Interviewer: The target is a bacterial DUF2958 domain-containing protein: MISDYKDERQGRIPRLYQTESIPAEEKLIYHHFFIGDSHWYAAEFDGEDIFFGYAILNGDLQNAEWGYFSLQELKNVKFGPLRVEVDCSWEVKRFQEI

The starting design is an 89-residue minibinder: MSALERRLRRDFAKDFERWKKNPEFRDFRVEVGGRPYTGSFRYEGDRVYLAAAADGNPLAIILRNVKSEAEAEAKAKRIWEAYLEQLRQ

Where do they meet?

Designer: The binder's first helix lies against the target's Trp40, Leu57, Glu73, Leu74, Val77 and Phe79. Its fourth strand meets the target's Asp37 and Asn58, and its second helix covers the target loop from Lys78 to Leu82. All structures and binding outcomes here are computed, not measured. Each mutant is compared with the template, the best design so far.

Interviewer: Tighter or looser binding after L4F?

Designer: Looser, the prediction says. In the first helix, phenylalanine touches the same target residues as leucine: Trp40, Glu73, Leu74 and Val77. Contacts shift elsewhere, including the loss of binder Arg9 against target Phe79, so the rigid ring may nudge the binder out of place.

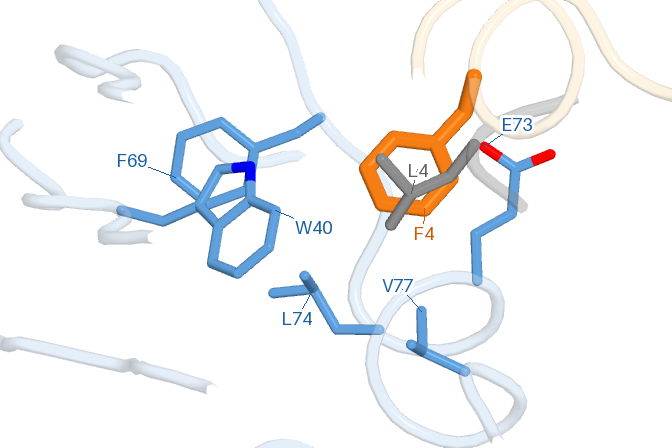
L4F beside target Trp40, Phe69, Glu73, Leu74 and Val77, with the old side chain gray, the new one orange and target residues blue. These views use one predicted model apiece and draw its polar contacts as dashes; some don't hold up in repeat predictions, and the text doesn't count them.

Interviewer: Would I62V make the binder better?

Designer: Probably not; predicted binding looks unchanged. Valine still rests against target Asp37, although this strand position loses its backbone hydrogen bond to that residue. The template keeps isoleucine.

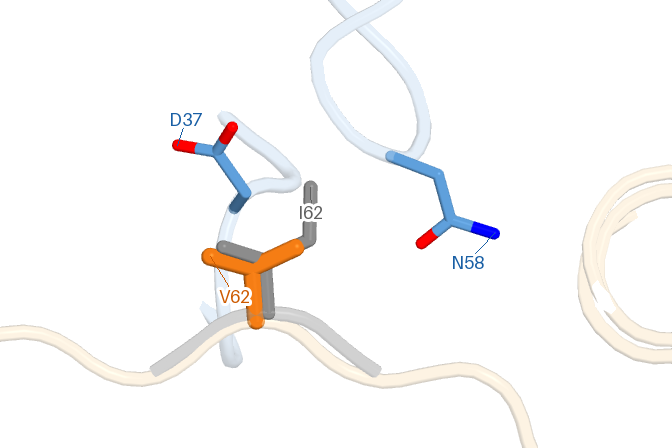
I62V with target Asp37 and Asn58.

Interviewer: Does F12N leave binding intact?

Designer: No, it severely impairs predicted binding. The binder's Phe12, in the first helix, lies against target Phe79, and the mutant cannot be placed reliably on the target. Losing that aromatic contact to a small polar side chain is a plausible cause.

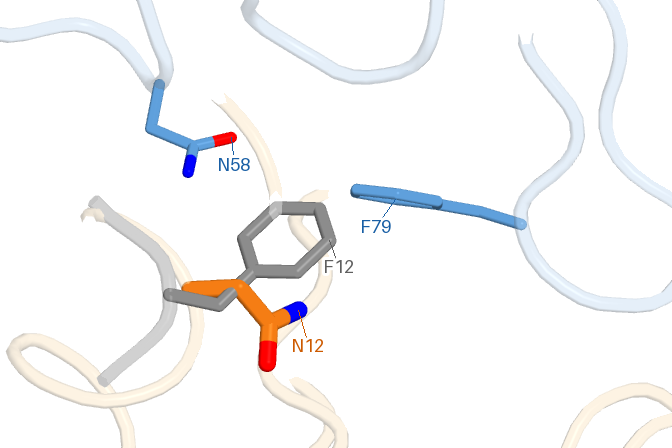
F12N with target Asn58 and Phe79.

Interviewer: What does R7A do to the strength of the complex?

Designer: Strengthens it, in the model, so this becomes the template. The first-helix arginine touches target Leu57 and forms a salt bridge with target Glu65, whereas alanine only grazes Leu57. The contacts don't explain the gain, though alanine's preference for helices may help.

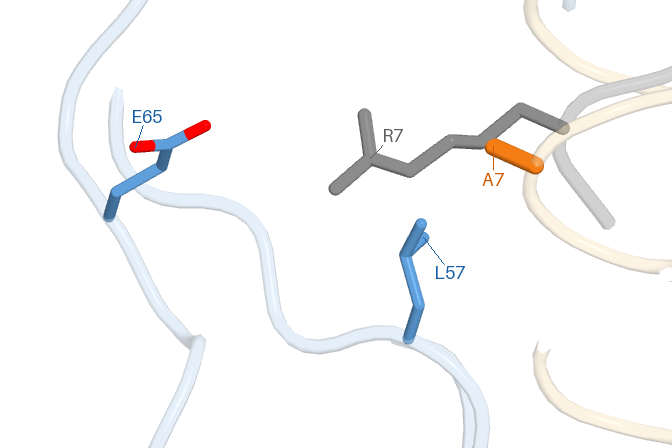
R7A with target Leu57 and Glu65.

Interviewer: Is complex formation with the target favoured or disfavoured by A60F?

Designer: Strongly disfavoured, by prediction. The binder's Ala60, in the fourth strand, hydrogen-bonds through its backbone to target Asn58. With phenylalanine, no dependable arrangement emerges. Such a close backbone approach probably leaves no room for a ring.

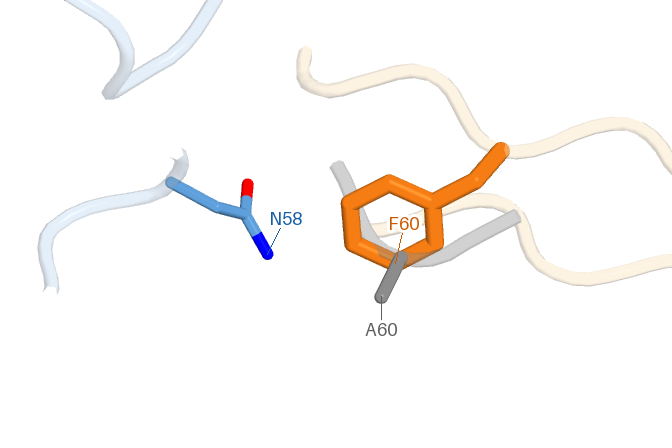
A60F laid onto the earlier design's pose, with target Asn58.

Interviewer: What's the verdict on Q86E?

Designer: Neutral. Computed binding is unchanged. In the second helix, glutamine hydrogen-bonds to the target backbone at Lys78 and Gly80. Glutamate, lacking the amide donor, keeps only the Gly80 bond, apparently at little cost.

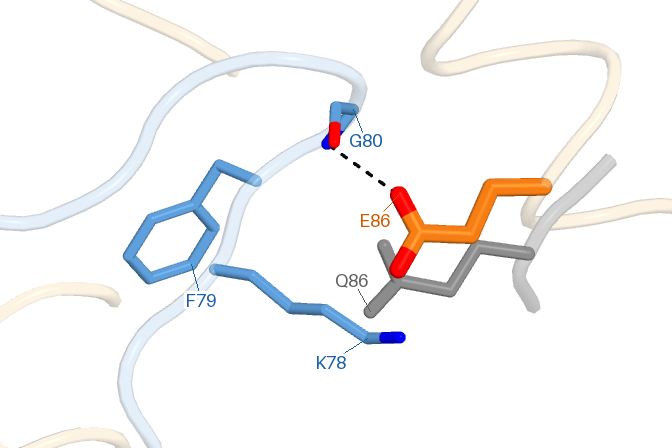
Q86E with target Lys78, Phe79 and Gly80.

Interviewer: Tighter or looser after D15T?

Designer: Tighter, as modelled, and it joins R7A in the template. Threonine preserves the hydrogen bond from the first helix to target Asn58. Meanwhile, binder Asp11 settles against target Leu57 and is no longer close to target Asp60, and binder Ile61 reaches target Gly36. Less repulsion between acids may be the benefit.

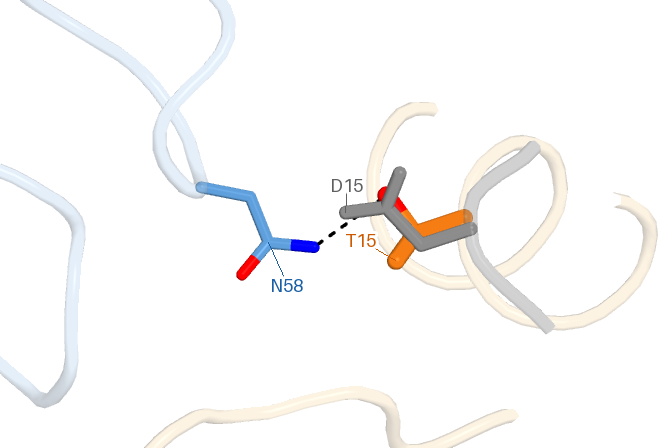
D15T with target Asn58.

Interviewer: Would L59F make the binder better?

Designer: Probably not; the prediction looks worse. Either side chain reaches target Phe79 from the fourth strand, but in the mutant the binder's Phe12 and Thr15 lose touch with target Asn58, and its Asp11 nears target Asp60 again. Despite some new contacts elsewhere, the extra bulk seems to displace the first helix.

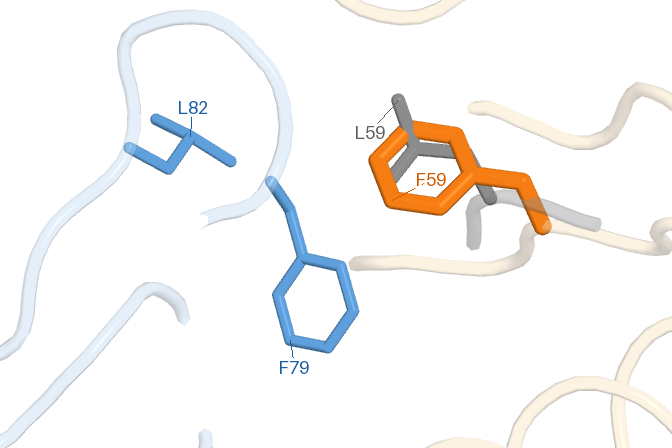
L59F with target Phe79 and Leu82.

Interviewer: Does E5N leave binding intact?

Designer: No, it is expected to impair binding. The first-helix glutamate lies against target Phe79, while asparagine only skims the target from Asn76 to Phe79. Binder Ser2 also leaves target Glu73. Asparagine may be too short here, and it suits helices less well.

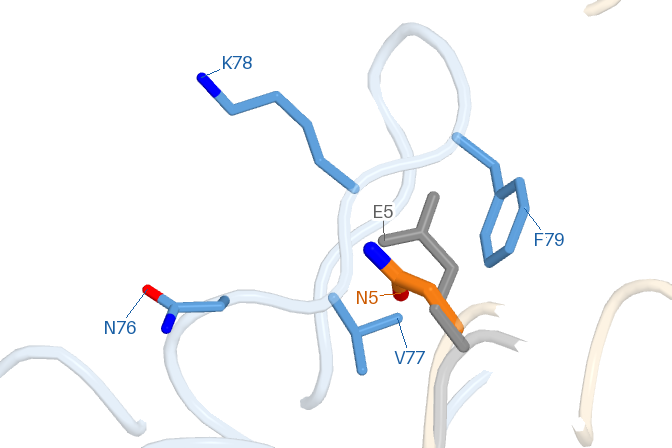
E5N with target Asn76, Val77, Lys78 and Phe79.

Interviewer: What does R9V do to the strength of the complex?

Designer: Nothing notable in the prediction. Valine maintains this first-helix contact with target Phe79. Binder Glu5 gains contacts with target Val77 and Lys78, perhaps offset by binder Asp11 approaching target Asp60. Arginine stays.

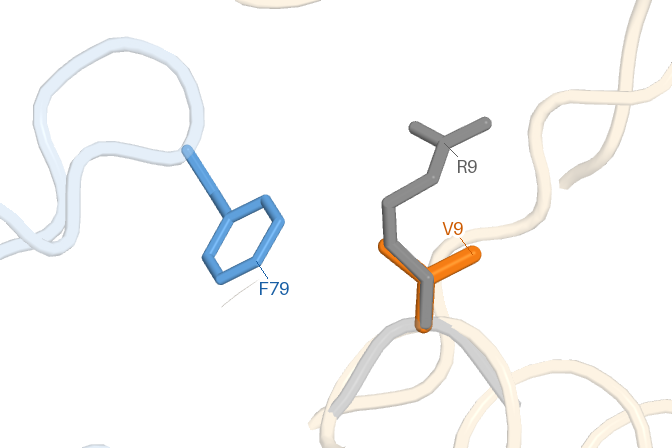
R9V with target Phe79.

Interviewer: Is complex formation favoured or disfavoured by D11A?

Designer: Strongly favoured in the model, and the template takes it on. Alanine touches target Leu57 from the first helix, as aspartate does, but puts no charge against that greasy side chain or near target Asp60, which probably explains the gain. Binder Leu8 also reaches target Trp40, and binder Arg64 bonds to the backbone of target Gly36, while the second helix loses some loop contact.

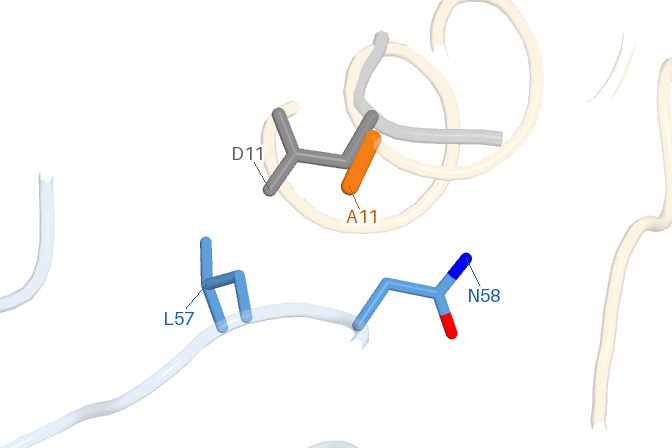
D11A with target Leu57 and Asn58.

Interviewer: What's the verdict on F12D?

Designer: Unfavourable, with weaker predicted binding. In this template, the binder's Phe12 rests against target Asn58 and Phe79. Aspartate hydrogen-bonds to Asn58 but gives up Phe79. As with asparagine, a small polar group seems a poor substitute for the ring.

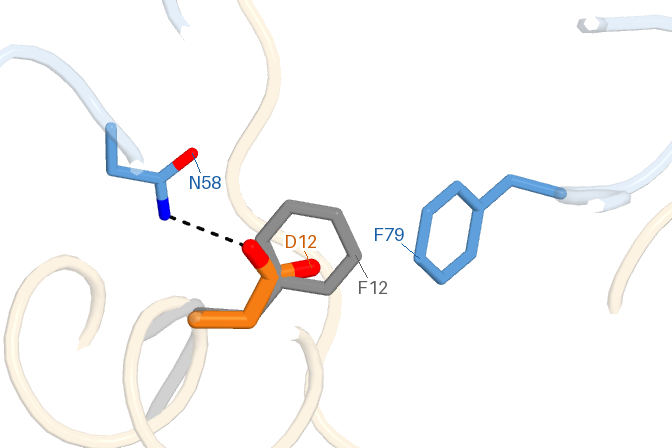
F12D with target Asn58 and Phe79.

Interviewer: Tighter or looser binding after K14R?

Designer: Neither, really, as computed. Both side chains form a salt bridge from the first helix to target Asp60, so either positive group appears to serve. Lysine stays.

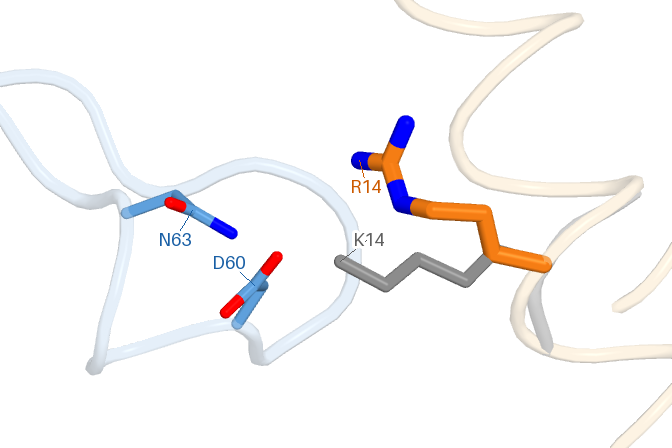
K14R with target Asp60 and Asn63.

Interviewer: Would L4M make the binder better?

Designer: Probably not; modelled binding looks the same. Methionine keeps leucine's contacts with target Trp40, Glu73, Leu74 and Val77, including the backbone hydrogen bond to Glu73. Its flexible chain may adapt to this patch more easily than phenylalanine's ring.

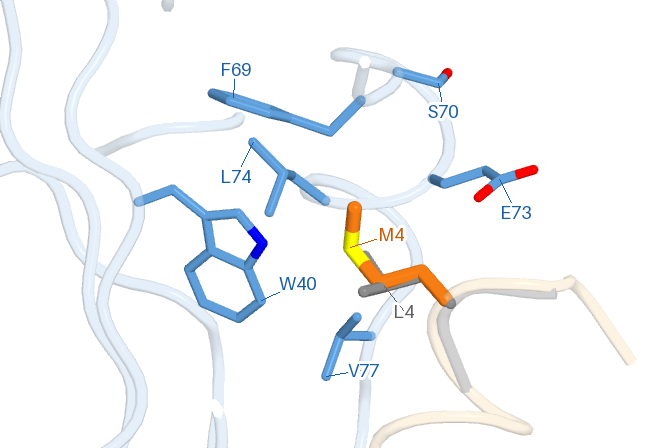
L4M with target Trp40, Phe69, Ser70, Glu73, Leu74 and Val77.

Interviewer: Does R9K leave binding intact?

Designer: Yes, predicted binding is essentially untouched. Lysine lies against target Phe79 just as arginine does. The second helix regains contacts at target Gly80 and Pro81, while binder Leu4 loses its backbone bond to target Glu73.

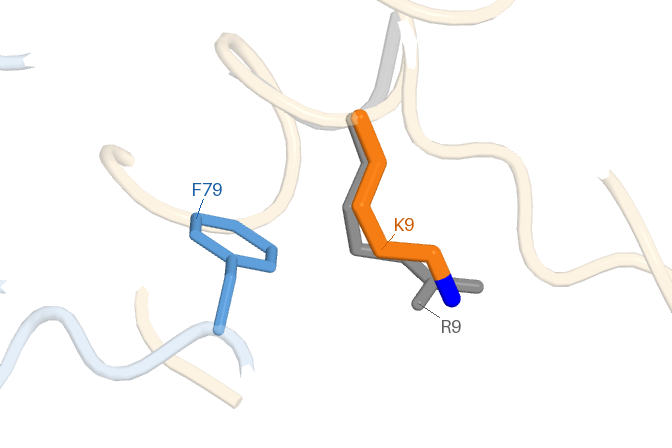
R9K with target Phe79.

Interviewer: What does R9L do to the strength of the complex?

Designer: Nothing notable is predicted. Leucine also meets target Phe79. Taken with valine and lysine, this suggests that the position supplies hydrocarbon surface and that its charge matters little.

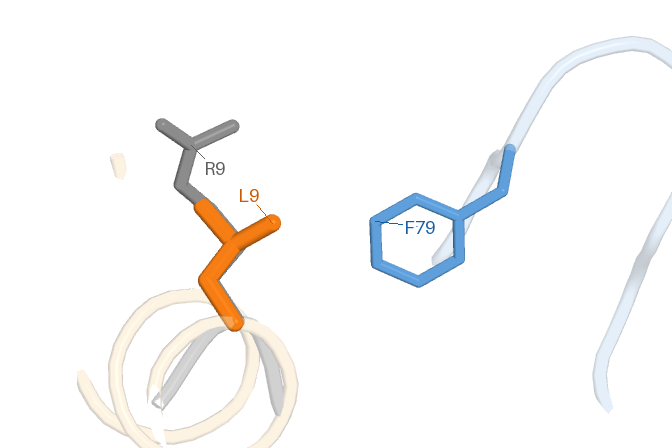
R9L with target Phe79.

Interviewer: Is complex formation favoured or disfavoured by I79V?

Designer: Neither; the model shows it unaffected. From the second helix, valine still reaches target Pro81 and Leu82, and binder Ala82 gains contact with Pro81. Isoleucine's extra carbon seems dispensable, but the template stays as it is.

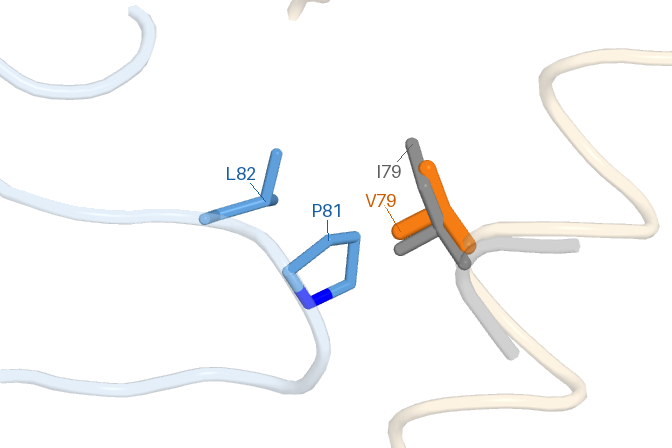
I79V with target Pro81 and Leu82.

Interviewer: Which design comes out best overall?

Designer: The one carrying R7A, D15T and D11A, predicted to bind far better than the start, with a confidently modelled interface: MSALERALRRAFAKTFERWKKNPEFRDFRVEVGGRPYTGSFRYEGDRVYLAAAADGNPLAIILRNVKSEAEAEAKAKRIWEAYLEQLRQ

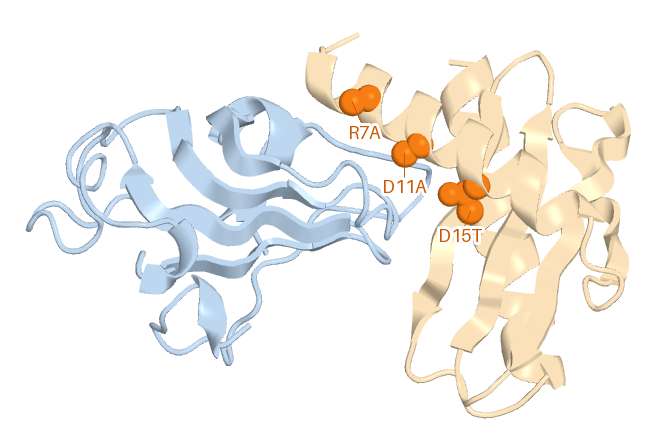
The final complex, with the target pale blue, the binder pale orange and the side chains changed by R7A, D11A and D15T as orange spheres.

Interviewer: So what does this target want from a binder?

Designer: The predictions favour hydrophobic cover for target Phe79, with the binder's aromatic Phe12 and its Leu59. The binder's Leu8 and Tyr83 also touch that ring, though neither is varied. Binder position 4 suits leucine or methionine against the target's Trp40 patch, and position 5 does better with glutamate than asparagine.

Near the target's Leu57, Asn58 and Asp60, they favour small, uncharged side chains: alanine at binder positions 7 and 11, and a hydrogen-bonding threonine at 15. Either lysine or arginine at 14 pairs with target Asp60. Binder position 9 is tolerant, and 62, 79 and 86 accept the conservative changes tried.

They argue against aspartate at binder positions 11 and 15, small polar residues at 12, and phenylalanine at 4, 59 and especially 60, where alanine appears to let the backbone approach target Asn58.